# A minibinder across the surface of a response regulator

The surface we are looking at has three parts: a hydrophobic patch on a pair of helices, a threonine-bearing turn where another helix begins, and a glycine-rich loop leading into a positively charged helix. It belongs to our target, a response regulator transcription factor from Actinomycetota.

Here is the target: MDILLLTDRDEFEQSLSVLRVFGHSVVRAPLAITAPADCHSATAVLVDGCTDLTISRETCRRLCTWLPSAAVVAVVSAEDFAAVDLDWQVDDVLVATAGPAEAHARLRLALARRRGSVHNTLQFGDLVIHPDSYTASLSNRELDLTLTEFKLLNHLVRHAGEAFTRTRLLREVWGGGGSRRKVDVHVQRLRAKLGPEHESIVDTVRGVGYMTPESPQPQWAIAN

And here is the starting binder, 90 residues long: SFYAFLASLYEAFMKDPEGSSDAVFKAGKAYYRETIDVAILQLFLFLIEQLNSEELRSKFYENLKELRREYEEEFGSEDEELKELRRRLR

Backbone model:
């Protein structure tokens, strides 16, 4: 997610900057917005409602107009929670003491409601990927992927049938630099998590690198 | 899961930063060595700045520098994922 924090408090930014560790892009701007350009290209917005409810309400209403596709969540104190009503035109409300797991979950669900989450899923046989929430499941079992393993899987599956060199994967998944051995280590871990019956979702192309096949193969056809 | 583990470390730490720091960094270091995922190193950098004790900050900065060196020895320097970490740990 491309997350915009609207706040005048360093404390608000500091407490929510941990969302970067979850793989989100996080940018801060002033609480009061005065032009559409102040919204950047955000897909999700957290509005600091702990300083001035009147300004925060105004900001939320402007976001509804200027950034209509973005998920907007107001962050307020517990005592002000009931003050956030439909007039704010937000997708959800978060108590300021909420942890990063709750913040992530509410943003993900708010964004899914706005974008129609079914349209954003990738399916590859028994594999289902939810790019917006950084989750994947296999035969209805959630995979316990690290951020990097998820990004690698999502990238290969999005481009099913296209072979990637290790150098290209380093650039496109890791942002460049480092050793090609890093790709091999993450592929090995990803295959182990997919299990022996689904290792072919990440296939080795000898002399080239790795790919997800264009279509899922029947299990009886998978080479061991 | 990935999010659940990182969130649990963050939540445990923020309840008592000074008192939980050893346990949180120990658990996170084990996760890092098992997964080789830089997200835990970035979380460590964030958490270290929340400590009031200079002694604890210094201790965990040195631990973090060691883990970064281990990563770079295995996967090479100039890694884009470690750019922010290298900048702050100089």
């Amino acid at each position: 997610m491309d997350i915009l924090l609207l706040t005048d408090r360093d404390e608000f930014e500091q407490s929510l900057s941990v969302l970067r560790v979850f793989g989100h892009s996080v940018v801060r701007a002033p609480l009061a917005i005065t032009a559409p350009a102040d919204c950047h290209s955000a897909t999700a917005v957290l509005v600091d409602g702990c300083t001035d409810l009147t300004i925060s309400r105004e900001t939320c209403r402007r976001l509804c107009t200027w950034l209509p596709s973005a998920a907007v969540v107001a962050v307020v104190s517990a005592e002000d929670f009931a003050a956030v009503d439909l007039d704010w035109q937000v997708d959800d409300v978060l108590v300021a003491t909420a942890g990063p797991a709750e913040a992530h979950a509410r943003l993900r669900l708010a964004l899914a409601r706005r974008r129609g989450s079914v349209h954003n899923t990738l399916q590859f046989g028994d594999l289902v990927i939810h790019p917006d929430s950084y989750t994947a499941s296999l035969s209805n079992r959630e995979l316990d992927l690290t951020l990097t393993e998820f990004k690698l899987l999502n990238h290969l599956v999005r481009h099913a049938g296209e072979a990637f060199t290790r150098t290209r994967l380093l650039r496109e998944v890791w942002g460049g630099g480092g050793s090609r051995r890093k790709v091999d280590v993450h592929v090995q871990r990803l295959r182990a998590k997919l299990g022996p019956e689904h290792e072919s979702i990440v296939d080795t192309v000898r002399g080239v690198g790795y790919m997800t096949p264009e279509s899922p193969q029947p299990q009886w056809a998978i080479a061991n | 899961s990935f999010y659940a583990f990182l969130a649990s470390l963050y939540e445990a730490f923020m309840k008592d930063p000074e008192g939980s720091s050893d346990a949180v960094f120990k658990a996170g270091k084990a996760y890092y060595r098992e997964t080789i995922d830089v997200a835990i190193l970035q979380l460590f950098l964030f958490l270290i700045e929340q400590l009031n004790s200079e002694e604890l900050r210094s201790k965990f900065y040195e631990n973090l520098k060691e883990l970064r060196r281990e990563y770079e020895e295995e996967f090479g320097s100039e890694d884009e994922e470690l750019k922010e970490l290298r900048r702050r740990l100089r």

Every structure and binding effect that follows is computed rather than measured, and may be mistaken.

Binder helices 1 and 3 cover the patch around target V18, V21 and F22. The binder's central loop, after helix 2, meets target T146 and T148, while helices 4 and 5 reach the glycine loop and target K182. Each round mutates the best design so far, which we call the parent.

## The two ends of the interface

Round 1 brings Y3T, E74L, F75P and E80R. In comparison to the parent, this binder shows a large loss of predicted affinity. In the parent, Y3 lies against target F22, H104 and Y134, E74 pairs with target R181, and the backbones of F75 and E80 hydrogen-bond to target S179 and G176. The variant has no reliable placement. Proline may distort helix 4, but we cannot separate the four mutations.

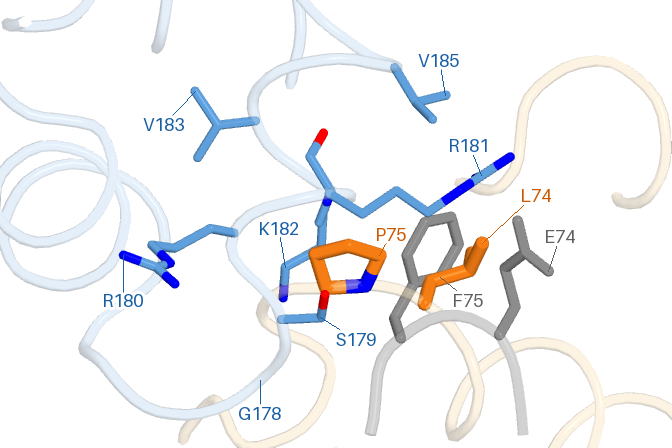
F75P and E74L overlaid on the parent's pose near target S179, R181 and K182, with old side chains gray, new ones orange and target residues blue. Each close-up shows one of several predicted models, with close polar atoms joined by dashes; the text goes by what most predictions agree on, which may be fewer bonds.

Round 2, L6K with E11K, versus the parent: much weaker predicted binding. Both sit in helix 1, where L6 rests on target F22 and E11 only grazes target A101. The new contacts are uncertain, but burying a charged lysine against phenylalanine would plausibly be costly.

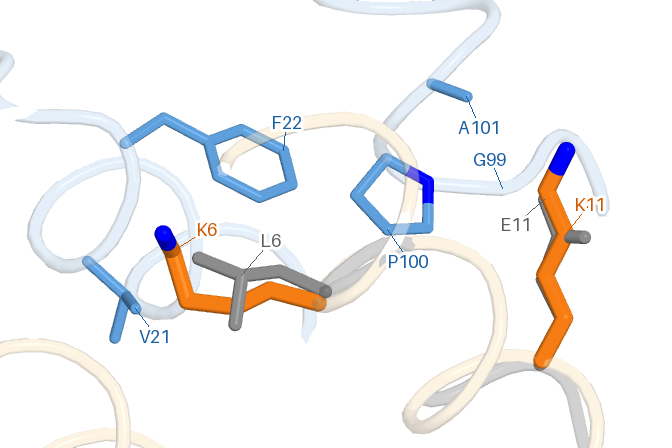
L6K and E11K overlaid on the parent's pose, beside target F22 and A101.

In round 3, predicted affinity following D37G and F75W turns out far lower. The parent's D37 hydrogen-bonds to target T146 and T148, and its F75 nestles against target R181, K182 and V185. No dependable complex emerges. Glycine removes the carboxylate, and tryptophan may be too bulky for the site.

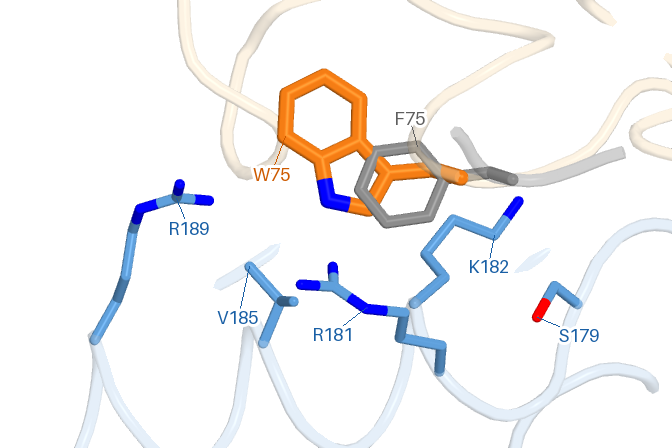
F75W overlaid on the parent's pose, among target R181, K182 and V185.

## Binder helices 1 and 3

Round 4 introduces S1E and F46Y. Relative to the parent, they make the modeled interaction weaker. The parent's S1 just brushes target D144, and F46, in helix 3, leans on target V18. A glutamate near that aspartate could be repelled, though without a trustworthy pose this is a guess.

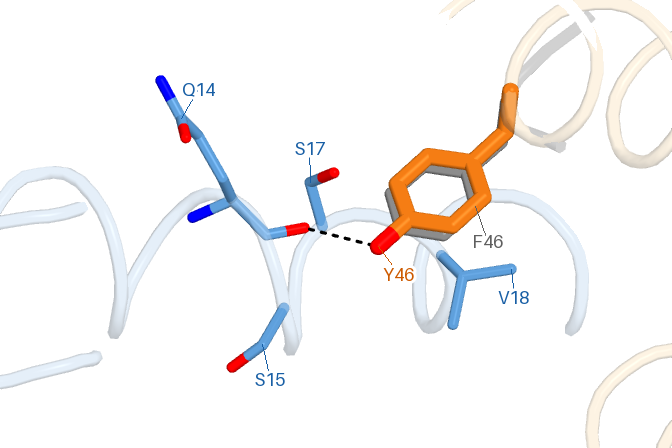
F46Y beside target Q14, S15, S17 and V18.

What we model in round 5 is F2Y with A39N, and the pair appears to enhance binding. Y2 keeps the backbone hydrogen bond to target D144 and the packing on T146 and L147, and now also reaches target L145. N39, like the alanine before it, makes only glancing contact. Meanwhile, binder T35 and D37 lose hydrogen bonds, so the contacts explain the gain only in part. Both mutations go forward into the new parent.

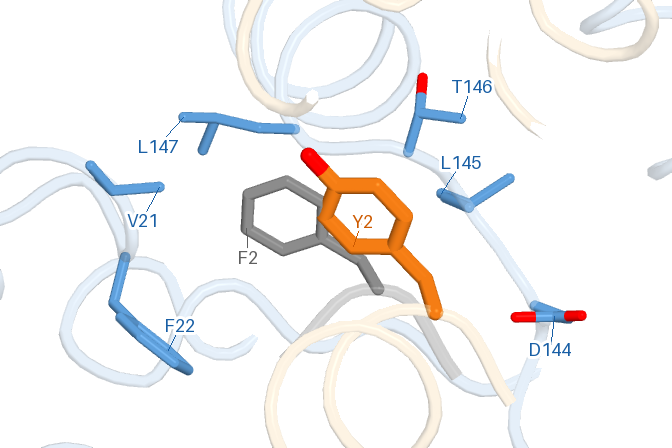
F2Y against target D144, L145, T146 and L147.

## The central loop and binder helices 4 and 5

The round 6 variant, with A7L, I36Y, L43Q and E80K, is expected to lose a great deal of affinity. In the parent, A7 is near target A101, I36 lies along target R189, L43 covers target V21, and E80 meets the glycine loop. The variant finds no convincing position. Crowding from larger side chains could contribute, as could a polar glutamine on the hydrophobic patch.

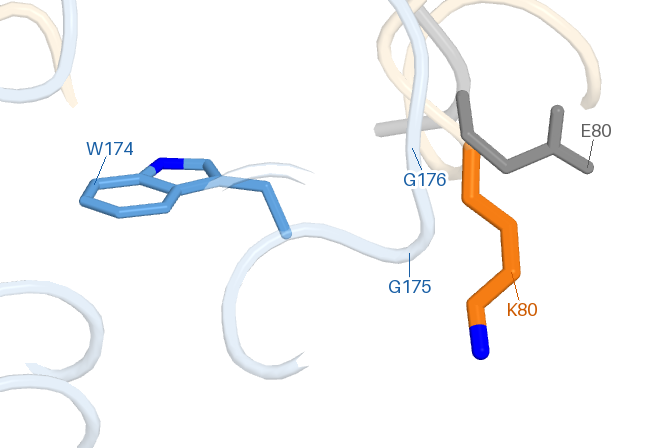
E80K overlaid on the parent's pose, next to target W174, G175 and G176.

Round 7 combines S1Q, F75R, G76Q and E80P. Compared with the parent, this binder shows a steep drop in predicted affinity. Binder S1 and G76 hardly engage the target, whereas F75 and E80 provide packing and backbone hydrogen bonds. The new arrangement is unresolved, but arginine would bring positive charge toward target R181 and K182, and proline has no backbone NH to donate.

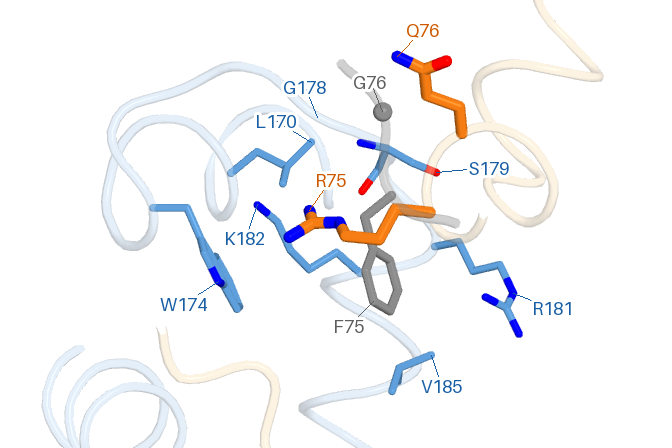
F75R and G76Q overlaid on the parent's pose, near target G178, S179, R181 and K182.

Round 8 sets D37Q, Y71E, E74Y and E80L against the parent: far weaker, by prediction. The parent's D37 touches target T146, Y71 skims target K182, E74 forms a salt bridge with target R181, and E80 lies on the glycine loop. The variant cannot be placed with confidence, and with charge changing at all four sites, the cause stays open.

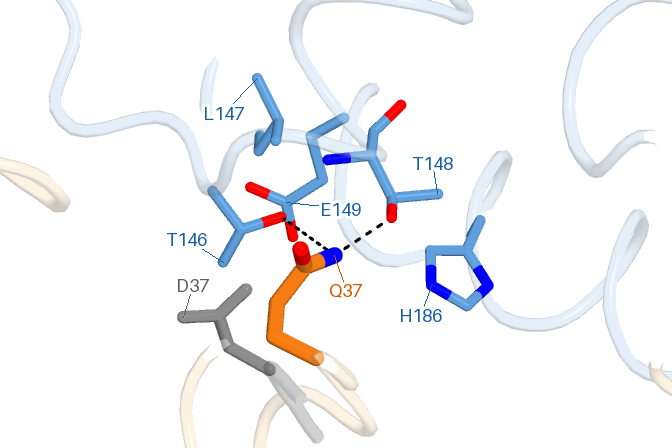
D37Q beside target T146, L147 and T148.

In round 9, computed affinity after F25L and I36G comes out much lower. Binder F25, in helix 2, has no lasting contact with the target, while I36 rests on target R189. We get no reliable pose. Glycine removes that side chain and may loosen the loop, and F25L could disturb the binder's own fold.

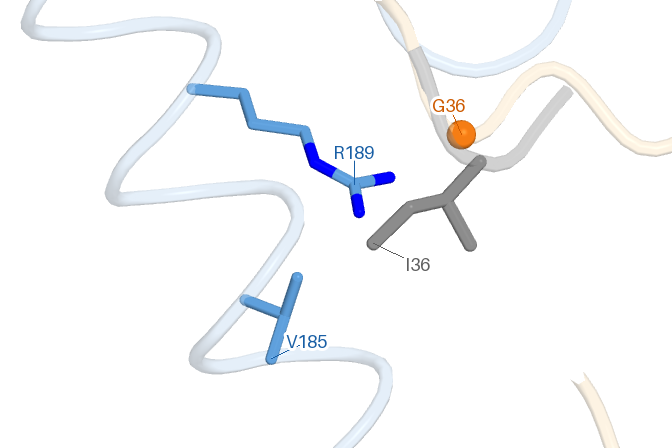
I36G near target V185 and R189.

Round 10 brings D37E and E74L, which make the predicted interaction stronger relative to the parent. Where the parent's D37 rests on target T146, E37 hydrogen-bonds to T146 and T148, including the T148 backbone. The extra methylene plausibly helps the carboxylate reach the start of this target helix, where hydroxyls and backbone NH groups welcome an acid. L74 gives up the salt bridge to target R181, which is evidently dispensable here, and binder Y71 regains a hydrogen bond to target K182. We carry both mutations forward.

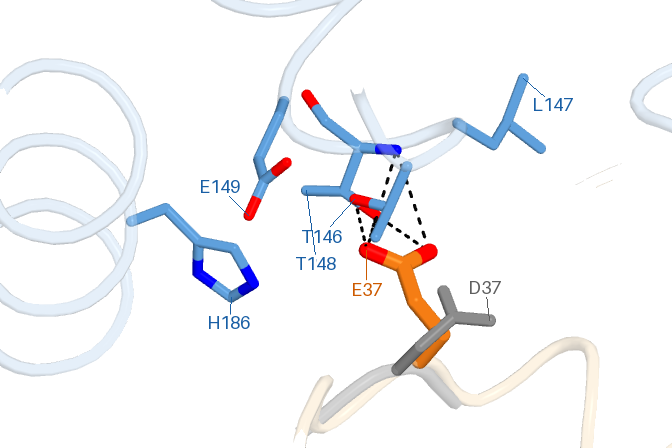
D37E beside target T146, T148 and E149.

## The hydrophobic patch and the glycine loop

In round 11 we model Y2H with F46Y, and they appear to impair binding severely. H2 keeps its contacts with target D144 and T146 but loses L147. Y46 sits on target V18 just as phenylalanine does, and binder F75 slips off target R181. The smaller, more polar ring at position 2 is the likelier cause.

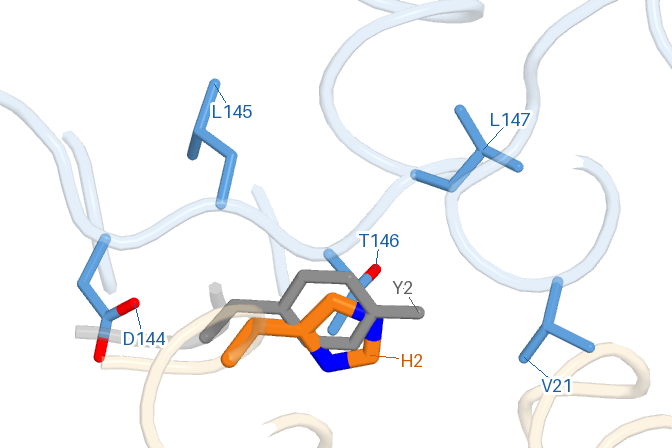
Y2H beside target D144, T146 and L147.

Round 12's variant, carrying Y3M, T35P, E37Y and L43I, is predicted to lose much of its affinity. The parent uses Y3 and L43 on target F22 and V21, and T35 and E37 at the target's threonines. No credible pose remains. Losing the carboxylate and putting proline in helix 2 are both reasonable suspects.

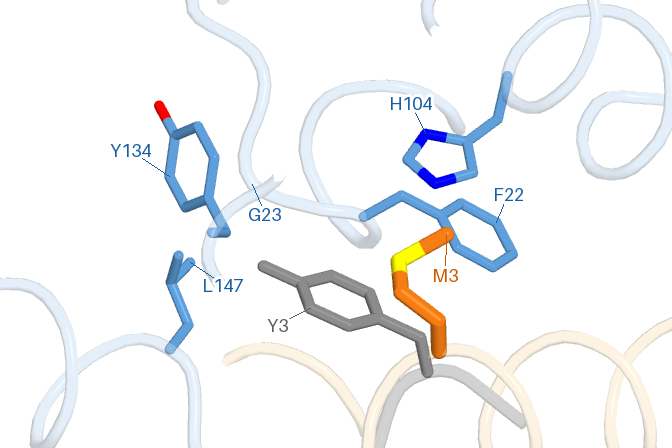
Y3M overlaid on the parent's pose, among target F22, H104 and Y134.

In round 13, the binder carrying F46Y and E80N shows essentially no change in predicted affinity compared with the parent. Y46 again rests on target V18. N80 replaces a backbone-to-backbone link with side-chain hydrogen bonds to the backbone of target G175 and G176. Binder F75 loses target R181 here too, which strengthens the suspicion of Y2H in round 11. The parent stays.

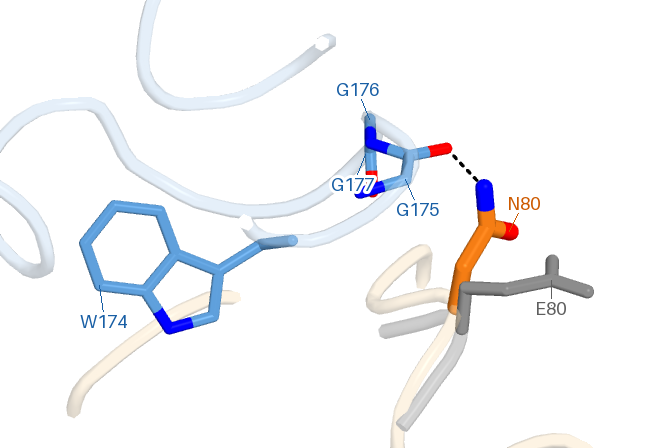
E80N along target W174, G175, G176 and G177.

Round 14, with F46Y, Q50R, E78D and D79A, versus the parent: stronger predicted binding. This time Y46 adds a hydrogen bond to the backbone of target Q14 while staying on V18. Position 50, previously out of steady contact, now brushes target Q14 and S17. Where E78 only skims the glycine loop, the shorter D78 settles against target G177 and hydrogen-bonds to the G178 backbone. Glycines leave their backbone exposed, which may suit a short polar partner.

A79 gives up a salt bridge to target K182, and binder Y71 loses its hydrogen bond there, but binder E81 now packs against that lysine and F75 reaches target H186. No single mutation can take the credit, and all four enter the parent.

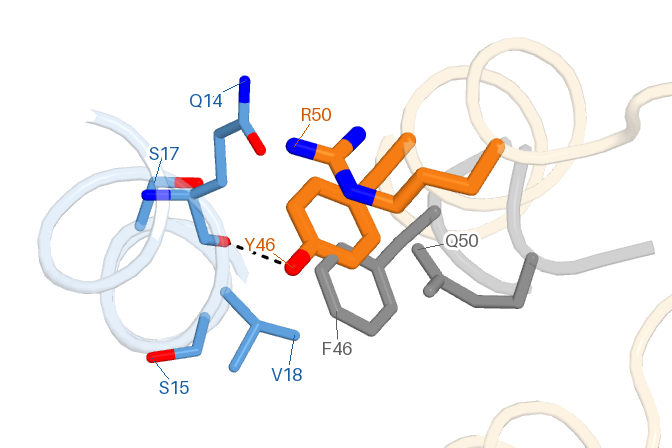
F46Y and Q50R beside target Q14, S17 and V18.

In round 15, modeled affinity following L6T and A79M turns out far lower. T6 still touches target F22, but threonine offers less hydrophobic surface than leucine and is less at home in a helix. M79 loses even alanine's light contacts, and neighboring D78 lets go of the glycine loop. New hydrogen bonds from binder Y2 and E37 apparently do not compensate.

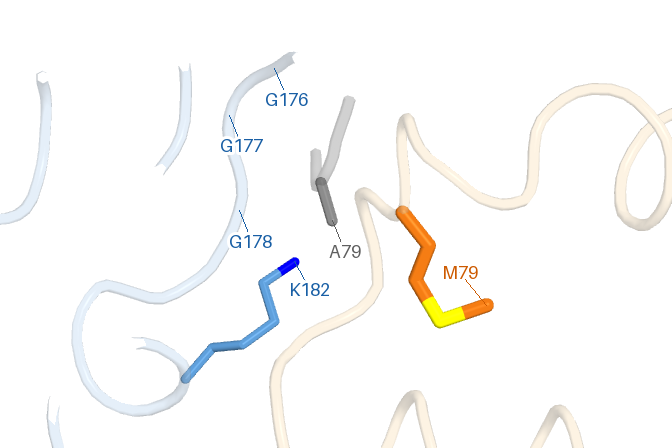
A79M near target G176, G177, G178 and K182.

## The aromatic contacts and the rim

Round 16 introduces A7G, Y10L, E37N and F75H. Relative to the parent, they make the computed interaction much weaker. The parent's A7 borders the hydrophobic patch, Y10 covers target V18 and P100, E37 holds the target's threonines, and F75 lies on target K182, V185 and H186. The variant's placement is uncertain; poorer packing, the missing charge and a more flexible helix 1 could all contribute.

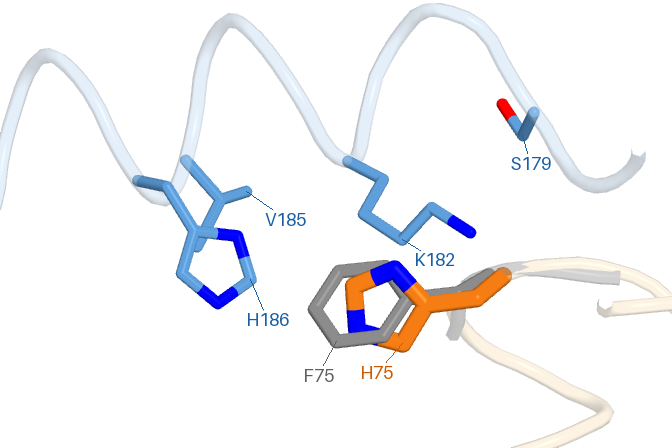
F75H overlaid on the parent's pose, among target K182, V185 and H186.

What we model in round 17 is I36Q with E80L, and binding appears about unaffected. Q36 exchanges packing on target R189 for a hydrogen bond to it. L80 preserves the backbone hydrogen bond to target G176, which suggests that this contact does not need glutamate. Neither mutation is kept.

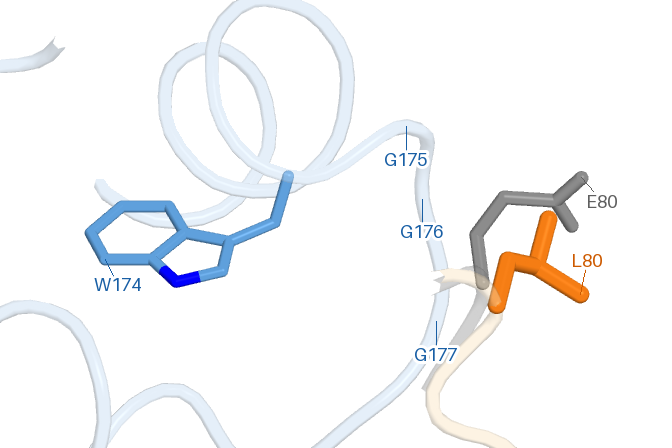
E80L along target W174, G175 and G176.

The round 18 variant, with Y3W, E34W, Y46H and E80H, is expected to lose affinity. W3 extends beyond target F22 and Y134 to H24, H104 and L147, while W34 and H80 retain backbone hydrogen bonds to target R189 and G176. H46 gains target V21 but loses the bond to Q14, and binder F75 leaves target H186. Those losses may outweigh the broader packing, and the parent stands.

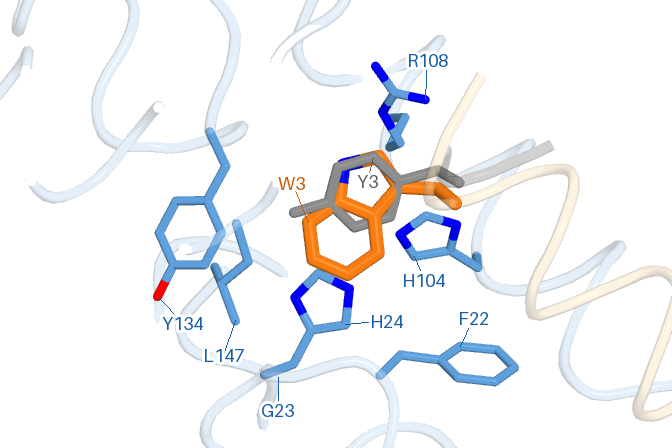
Y3W among target F22, H24, H104, Y134 and L147.

## The whole interface

The best design is the one from round 14, predicted to bind far better than the start. It carries F2Y, D37E, A39N, F46Y, Q50R, E74L, E78D and D79A, and its interface is modeled with confidence.

Its sequence is: SYYAFLASLYEAFMKDPEGSSDAVFKAGKAYYRETIEVNILQLFLYLIERLNSEELRSKFYENLKELRREYEELFGSDAEELKELRRRLR

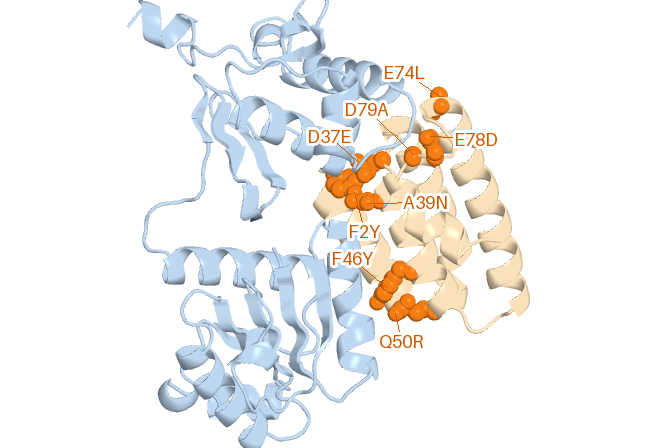
The final complex, with the target pale blue, the binder pale orange and the side chains that differ from the start as orange spheres.

So what does this target want? Because the mutations always come in groups, our answers are inferences. On the patch around target V18, V21 and F22, the predictions favor aromatic and aliphatic side chains: binder Y3, L6, Y10 and L43. Position 46 takes phenylalanine or tyrosine, with tyrosine's extra hydrogen bond depending on the accompanying mutations.

At the target's threonine turn, they favor tyrosine at binder position 2 and an acid at 37, preferably glutamate. Against target K182 and V185 they favor binder F75, with E81 supplying a salt bridge to the lysine and a short D78 meeting the glycine loop. Binder position 74 can do without its charge, 80 accepts asparagine or leucine, and 36 accepts glutamine.

The predictions argue against replacing binder F75, removing the acid at 37, putting glycine in the central loop, or placing more polar residues such as histidine at 2, lysine or threonine at 6, and glutamine at 43.